# Mutating a minibinder against a Cetobacterium DUF3102 protein

The target is a DUF3102 domain-containing protein from Cetobacterium.

Target sequence: MGAIDRLRRATEGASKEVIEKEKKSEALEIIKNVAKIEFCETKEENEFLEVKTKEILNLQANASIQLGKIFKEVSEKIQEDMTYCQWLELVGFNRMTALRHRRRFELFENTSTDTAKEIVGSLTFREIEKIYKNLEENLTYLNTSNSVIEFKMFLKAENPIRSEEIRKEIGVNINFEIFNNIKEKIQYVDDKRKEEIEKLLLKIEKLLKD

Starting minibinder: SNFTEEQKPQFEIAANQYEILLDMIDELEELDKGSPEFIQIAAEAYSLYDSLAERLEKYGFEKYFDF

The predicted pose of the binder on its target:
Amino acid sequence: MGAIDRLRRATEGASKEVIEKEKKSEALEIIKNVAKIEFCETKEENEFLEVKTKEILNLQANASIQLGKIFKEVSEKIQEDMTYCQWLELVGFNRMTALRHRRRFELFENTSTDTAKEIVGSLTFREIEKIYKNLEENLTYLNTSNSVIEFKMFLKAENPIRSEEIRKEIGVNINFEIFNNIKEKIQYVDDKRKEEIEKLLLKIEKLLKD
Amino acid sequence: SNFTEEQKPQFEIAANQYEILLDMIDELEELDKGSPEFIQIAAEAYSLYDSLAERLEKYGFEKYFDF
């Protein structure tokens, strides 16, 4: 029994119109988590602003992704670069802004989780440019990240193990270069030392689970 | 058969999408069809199905999934 047959059977008897309406509404709510607001006098005012913040952030994310889709479609149909750029100027965009929208759309299409979709919707153009400098690795991490904050901390690093930005964000002074040293040197370490290193790494892993 | 360098990350995305879709279907089978949670997850599952179907067709991965 294929997945679609299971899905249809599991939703049999439910209102298809209601599900389709929700599907469209959910597609528009890319960003589900916004920063808490505490600067208003009442909790009601803070919560109202949180709702409006989410609305604005989703309007911006959806517009950027839809523009990216349009620019990609046109760039594929109109292969002459000068003609494409002339059209961009007509509609009020420069080549770099259009490319950044196209890249957000491309990243969004390659997401496999709702969290990854939210991350893509939350990225600045600068962060999108950083992703494209090492697209394969950054896309893999995008799809395995558990939160927007986690991914942005990863992206600020010079590499995944070492970064001054990571040290500032997490508030501890850990030398992440030791993991690169382990990878490079472990093959030259005797079996007794390999065993001790493995035990230490397991202790670290256990501490991180809590 | 070996995947191209373009296909490798796409297959990983598809496999992850498929696993999540199956988890959603499992959850739907246990939820009250009148509940808000059911409607939300059903909508998510159909959206994920559409995205996965497009990816499987684009890259020719259909035979690797019981879709």
């Amino acid at each position: 029994m294929g997945a679609i047959d299971r899905l249809r059977r599991a939703t049999e008897g439910a209102s298809k119109e209601v599900i389709e309406k929700e599907k469209k509404s959910e597609a528009l709510e890319i960003i589900k988590n916004v920063a808490k607001i505490e600067f208003c006098e009442t909790k009601e005012e803070n919560e109202f602003l949180e709702v409006k913040t989410k609305e604005i952030l989703n309007l911006q994310a959806n517009a950027s992704i839809q523009l990216g889709k349009i620019f990609k479609e046109v760039s594929e149909k109109i292969q002459e670069d000068m003609t494409y750029c002339q059209w961009l100027e007509l509609v009020g965009f420069n080549r770099m802004t259009a490319l950044r929208h196209r890249r957000r759309f491309e990243l969004f299409e390659n997401t496999s989780t709702d969290t990854a979709k939210e991350i893509v919707g939350s990225l600045t153009f600068r962060e999108i440019e950083k992703i494209y400098k090492n697209l394969e690795e950054n896309l893999t991490y995008l799809n395995t990240s558990n939160s927007v904050i986690e991914f942005k901390m990863f992206l600020k690093a010079e590499n995944p193990i070492r970064s001054e930005e990571i040290r500032k964000e997490i508030g501890v002074n850990i030398n992440f270069e030791i993991f690169n040293n382990i990878k490079e040197k472990i093959q030259y370490v005797d079996d007794k030392r390999k065993e001790e290193i493995e035990k230490l790494l397991l202790k670290i892993e256990k501490l991180l689970k809590d | 058969s070996n995947f191209t360098e373009e296909q490798k990350p796409q297959f990983e995305i598809a496999a992850n999408q498929y696993e999540i879709l199956l988890d959603m279907i499992d959850e739907l089978e246990e939820l009250d069809k009148g509940s808000p949670e059911f409607i939300q997850i059903a909508a998510e599952a159909y959206s994920l199905y559409d995205s996965l179907a497009e990816r499987l067709e684009k890259y020719g991965f259909e035979k690797y999934f019981d879709f």

All structures and outcomes here come from computed predictions, not from measurements.

## Round 1: L22E/I25Y/A45L

The verdict on L22E/I25Y/A45L is that predicted binding worsens sharply. The variant cannot be placed reliably on the target, so only the old contacts offer clues. Binder I25 rests against target A3, R6 and L7, A45 also meets target L7, and L22 only grazes the site. Larger side chains at 25 and 45 may crowd this patch, though no mutation is isolated. The starting design stays.

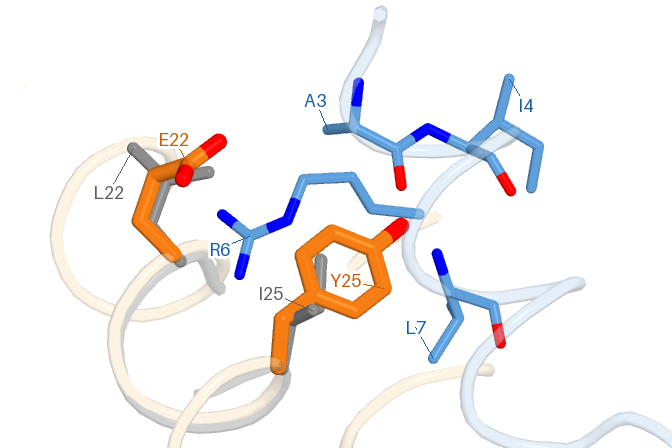
I25Y and L22E, overlaid on the earlier pose near target A3, I4, R6 and L7, with old side chains gray, new ones orange and target residues blue. Each close-up shows one of several predicted models, with close polar atoms joined by dashes; a bond that most other predictions lack is treated as absent in the text.

## Round 2: N16Y/Q17N/S47K

So here's the deal with N16Y/Q17N/S47K: it is predicted to bind worse than the starting design. Binder Y16 trades the hydrogen bond to target S112 for packing against T144, while binder N17 picks up a bond to S112. Binder K47 gains salt bridges to target E26 and D114, but binder Q10 and I13 lose their hold on target N110. That rearrangement may cost more than the charge pairing returns.

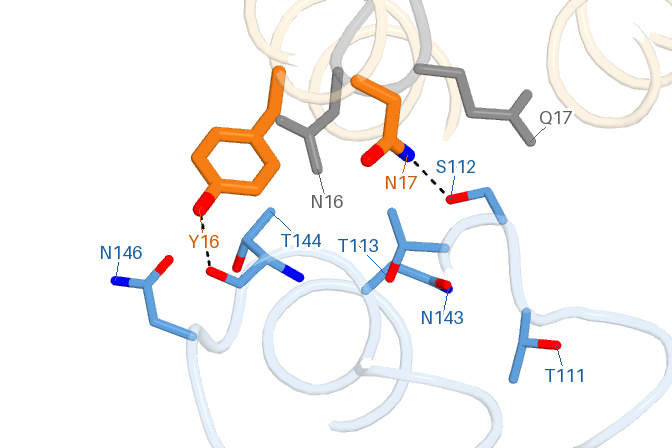
N16Y and Q17N beside target T111, S112, T113, N143, T144 and N146.

## Round 3: E5R/K33R

With E5R/K33R applied, predicted binding is maintained. Binder R5 removes a like-charge pairing with target E136 but hardly reaches that residue. Binder R33 keeps the hydrogen bond to the target's E12 backbone and extends to that of A10, while binder F38 loses contact with target A14. These changes may cancel or simply matter little, and neither mutation is kept.

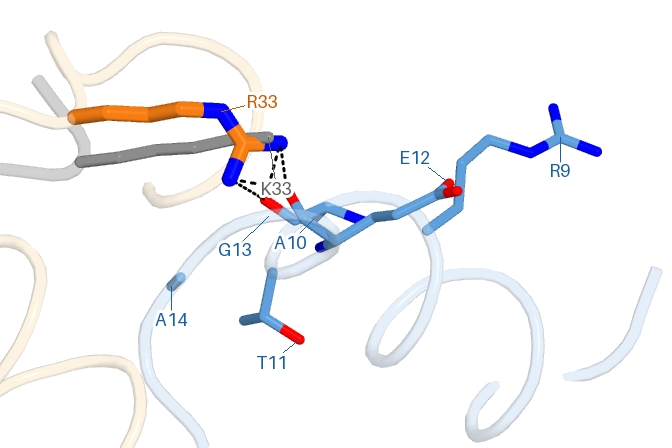
K33R alongside target residues R9 through A14.

## Round 4: S47Y

S47Y is up next, and the result is a far looser predicted binder than the starting design. The small binder serine sits against target K23, and with tyrosine there, no dependable binding pose emerges. This mutation alone is responsible, probably because a rigid aromatic ring does not fit the available space.

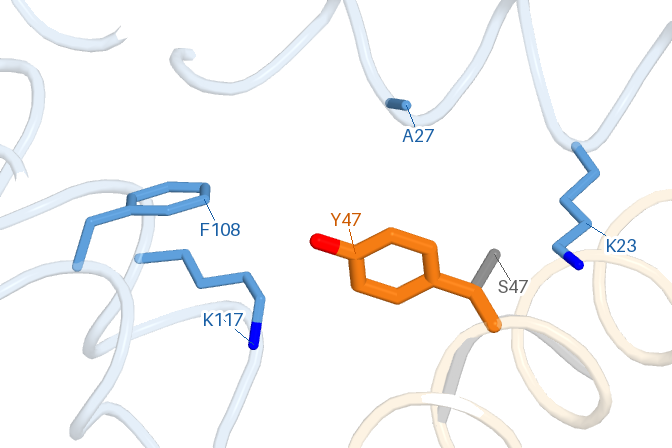
S47Y, overlaid on the earlier pose near target K23, A27, F108 and K117.

## Round 5: E29K/Y46V

The binder with E29K/Y46V is predicted to underperform the starting design badly, and its placement becomes uncertain. Binder E29 normally forms a salt bridge with target R6, which lysine would be expected to repel. Binder Y46 lies against target L7 and T11 and hydrogen bonds to T11, whereas valine has neither the reach nor the hydroxyl. Either mutation could explain the drop.

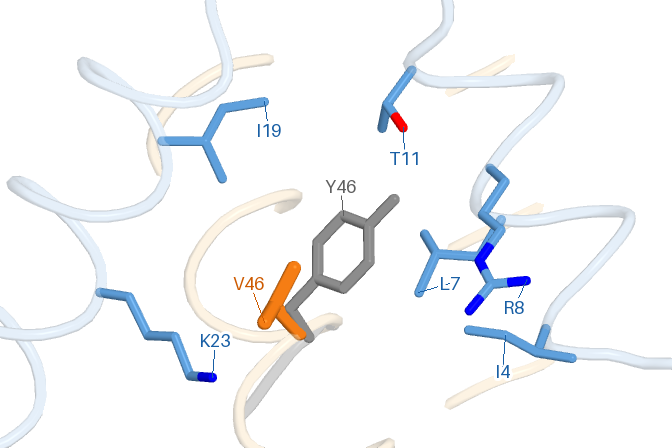
Y46V, overlaid on the earlier pose among target I4, L7, R8, T11, I19 and K23.

## Round 6: K33M/R55A

After K33M/R55A, the binder shows a loss in computed affinity relative to the starting design. Binder M33 leans on target G13 and A14 but gives up the hydrogen bond to the E12 backbone. Binder A55 loses the arginine's bonds to the target's E109 backbone and N110, and binder Q10 and I13 also let go of N110. This echoes round 2 and suggests that engaging that patch matters.

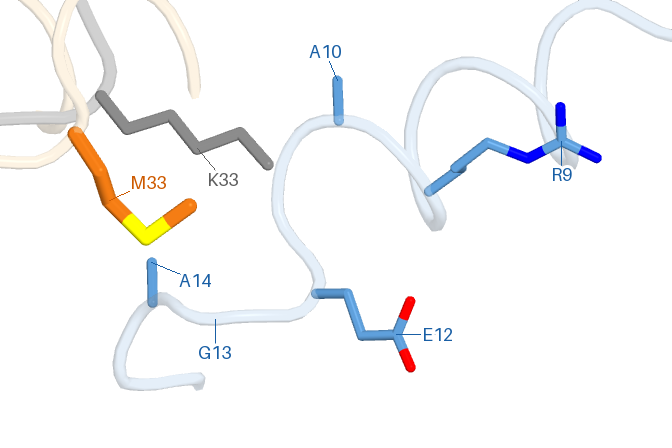
K33M next to target R9, A10, E12, G13 and A14.

## Round 7: S47N/D66N

The verdict on S47N/D66N is that predicted binding improves. Binder N47 stays against target K23 and adds a hydrogen bond to its backbone. Binder N66 keeps its main-chain bond to target A3 and gains one to the M1 backbone, plausibly because an amide can donate hydrogen bonds where aspartate cannot. Binder E44 also settles against target E26, although binder R55 loses its bond to target N110. The credit cannot be divided, and both mutations carry forward.

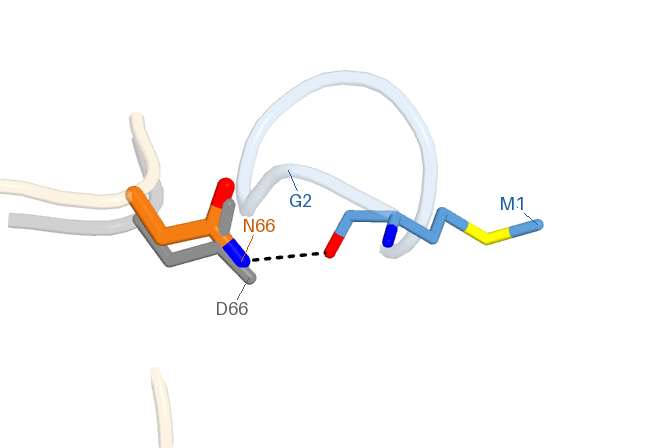
D66N with target M1 and G2.

## Round 8: M24K

Here's the deal with M24K: it is predicted to bind better than the best design so far. Neither methionine nor lysine makes a lasting contact with the target, so the contacts do not explain the gain. A positive charge might suit the surface of this acidic binder, but that is a guess. M24K carries forward.

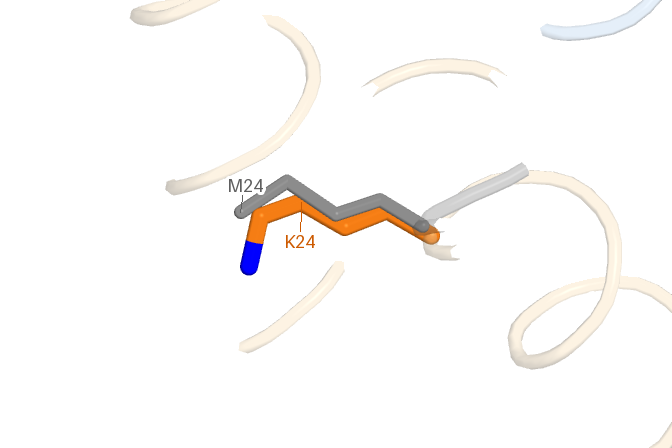
M24K on the binder, with no target residue close enough to draw.

## Round 9: P9K/N16A/F67L

With P9K/N16A/F67L applied, predicted binding is enhanced over the best design so far. Binder K9 lies against target L139, a contact the proline lacks. Binder position 16 still only brushes target S112, and position 67 keeps its main-chain hydrogen bonds to target A3 and I4. Lysine and alanine also favor helices more than proline and asparagine do, which may steady the binder's first helix. All three mutations are kept, with their separate effects unknown.

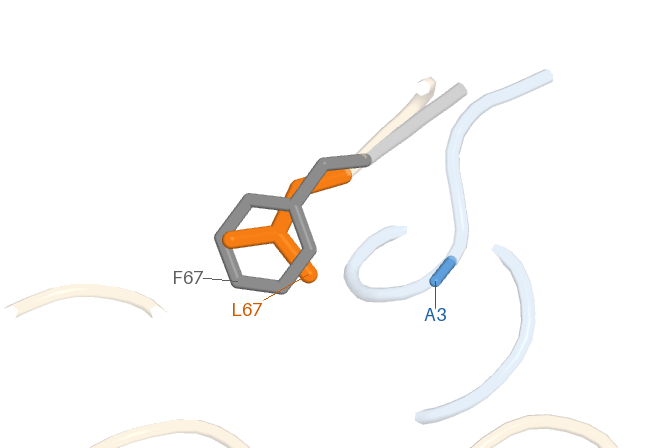
F67L beside target A3.

## Round 10: I13N/A43T/N66S

This round evaluates I13N/A43T/N66S, and the result is a much looser predicted binder than the best design so far, with no trustworthy pose. Beforehand, binder I13 rests on target N110 and S112, binder A43 fits against target E22 and K23, and binder N66 bonds to the target's M1 backbone. Lost nonpolar packing at 13, crowding at 43 and shorter reach at 66 are all plausible causes.

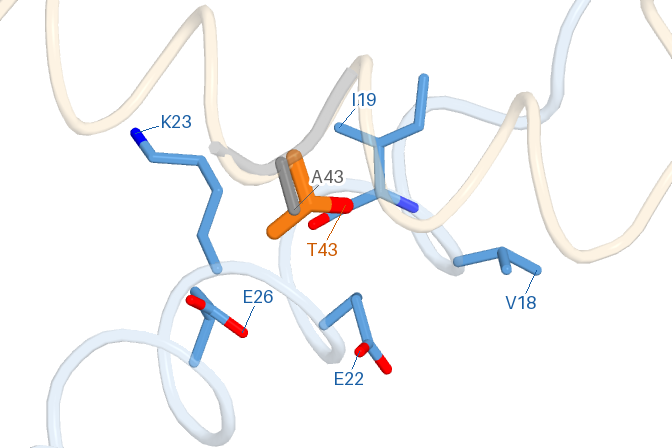
A43T, overlaid on the earlier pose near target V18, I19, E22, K23 and E26.

## Round 11: I13S/Y46H

The binder with I13S/Y46H falls far short of the best design so far in predicted binding. Binder S13 swaps packing against target N110 and S112 for a hydrogen bond to S112. Binder H46 still touches target L7, T11 and K23, but loses I19 and the hydrogen bond to T11. Binder K9 also leaves target L139. The smaller side chains probably fill their sites less well, and the new hydrogen bond evidently does not compensate.

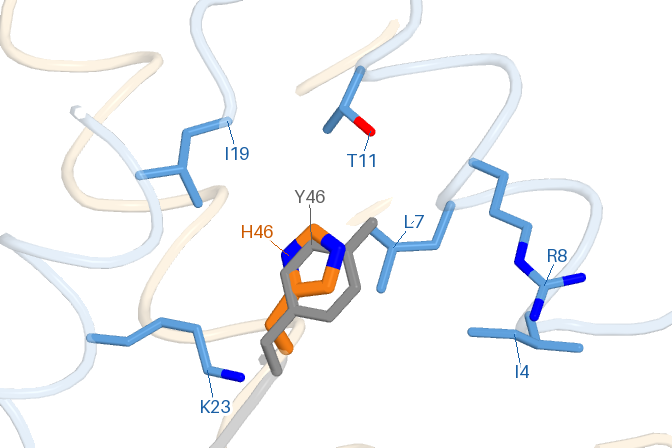
Y46H among target I4, L7, R8, T11, I19 and K23.

## Round 12: K9R/L21F/L22Q

After K9R/L21F/L22Q, computed affinity is about level with the best design so far. Binder R9 preserves the contact with target L139, and binder Q22 only skims target R6. Binder F21 gains packing against target A3, I4 and L7, while binder I25 loses its contact with A3. The ring may be redistributing packing more than strengthening it. These mutations are not kept.

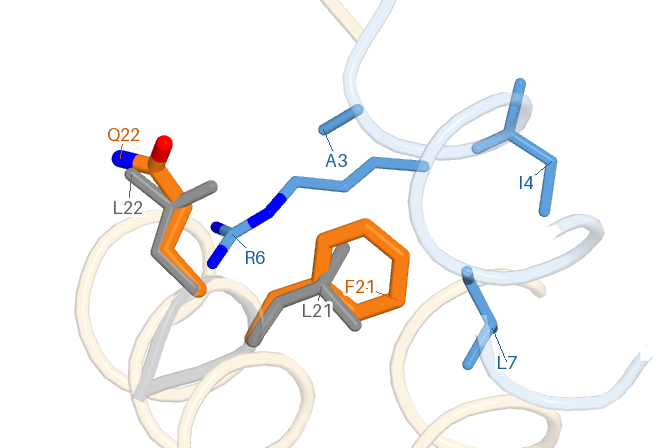
L21F and L22Q facing target A3, I4, R6 and L7.

## Round 13: I13Q/Y18V/E44N

The verdict on I13Q/Y18V/E44N is that predicted binding worsens greatly. Binder N44 replaces a like-charge pairing with hydrogen bonds to target E26, which looks favorable, and binder V18 loses only a faint contact with target A3. Binder Q13 bonds to target S112 but no longer covers N110. Binder K9 and R55 also shift from target L139 and E109 to T140 and T111. Losing I13 is a reasonable suspect, though it is not tested alone.

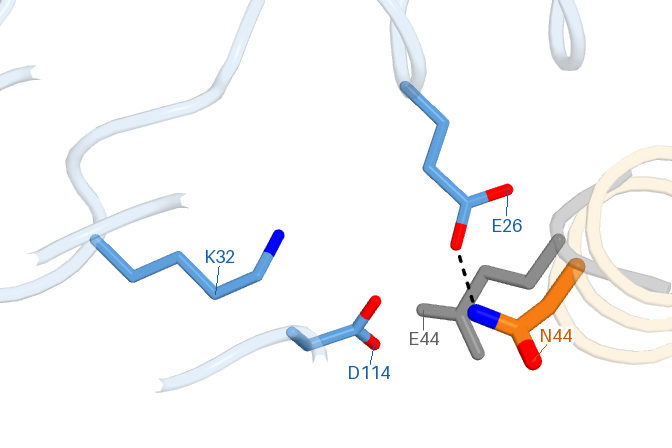
E44N with target E26, K32 and D114.

## Round 14: A43F

So here's the deal with A43F: it is expected to bind far worse than the best design so far. The binder's alanine methyl tucks against E22 and K23 on a target helix, and the phenylalanine variant finds no convincing pose. The likeliest reading is that the helices approach too closely here to admit a ring.

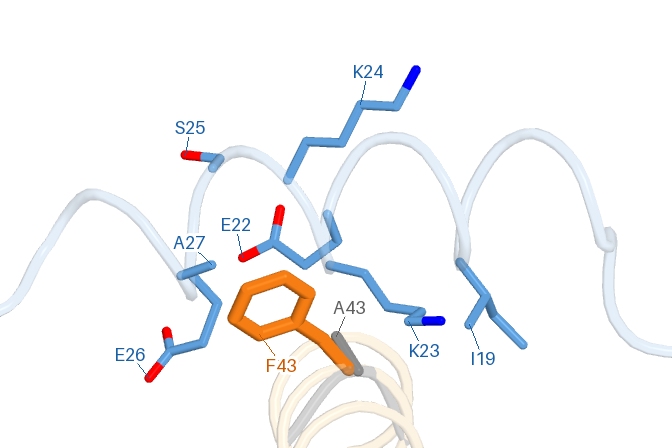
A43F, overlaid on the earlier pose near target I19 and E22 through A27.

## Round 15: I13Q/A43L

With I13Q/A43L applied, predicted binding is heavily reduced, and the complex cannot be modelled with confidence. Leucine probably crowds target E22 and K23, in keeping with round 14, while glutamine puts a polar group where binder I13 meets target N110 and S112. Their shares of the loss cannot be separated.

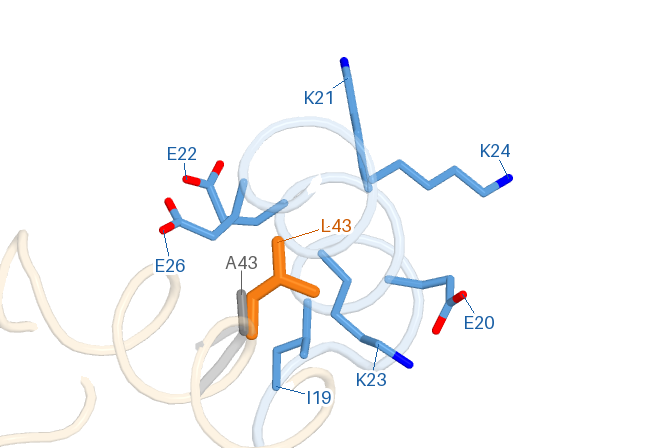
A43L, overlaid on the earlier pose near target I19 through K24 and E26.

## Round 16: I20Q/I25Q

Evaluating I20Q/I25Q gives a far looser predicted binder than the best design so far. Binder Q20 loses the contact with target T113. Binder Q25 hydrogen bonds to target R6 and the A3 backbone, but gives up packing against A3 and L7. Burying an amide means stripping water from it, so the new bonds probably cannot repay the lost hydrophobic contact.

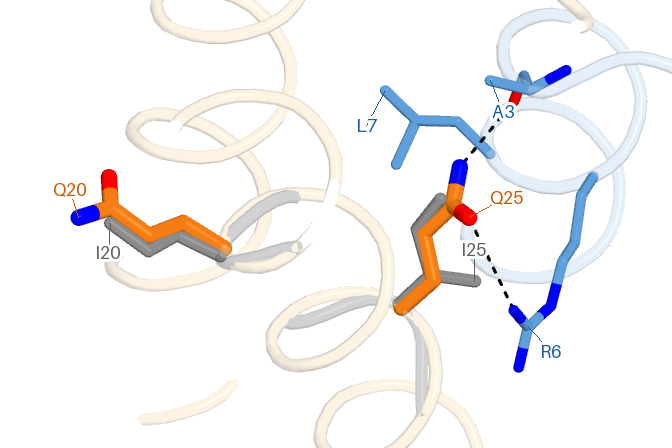
I25Q and I20Q near target A3, R6 and L7, with the old binder overlaid on the new pose.

## The best design and what this target wants

The best design overall comes from round 9. It carries P9K/N16A/M24K/S47N/D66N/F67L and is predicted to bind far better than the start, with a confidently modelled interface.

Final sequence: SNFTEEQKKQFEIAAAQYEILLDKIDELEELDKGSPEFIQIAAEAYNLYDSLAERLEKYGFEKYFNL

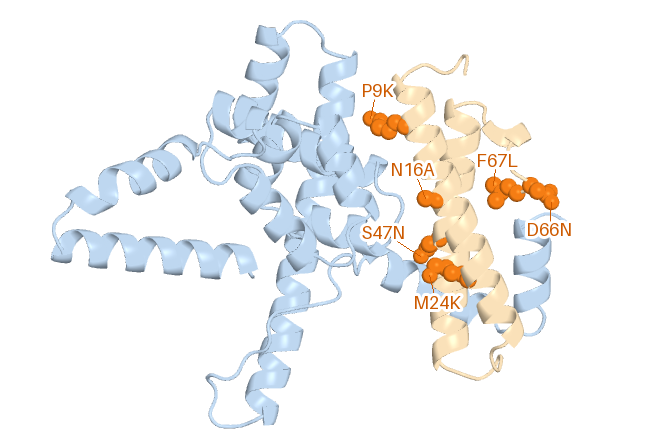
The whole final complex, with the target pale blue, the binder pale orange and side chains that differ from the start as orange spheres.

The predictions favor a binder that covers the target's N-terminal helices with well-fitted nonpolar side chains: isoleucine at 25 against target A3, R6 and L7, and tyrosine at 46 spanning target L7, T11, I19 and K23. Acidic binder residues D26, E29 and D50 complement target R6 and K23. On the target patch from E109 to T113, the predictions favor keeping binder I13, I20 and R55. The evidence for these preferences comes from modelled contacts and combined mutations.

Near target E22 and K23, they favor alanine at binder position 43 and a compact polar residue, such as asparagine, at 47. The predicted gains come from N47 together with N66, from K9 together with A16 and L67, and from K24 alone, away from the interface.

The clearest things to avoid are aromatic rings at binder positions 43 and 47. Every variant that makes 13 or 25 more polar, enlarges 43 or shrinks 46 also has far worse predicted binding. Extra hydrogen bonds and salt bridges do not appear to pay when they come at the expense of existing packing.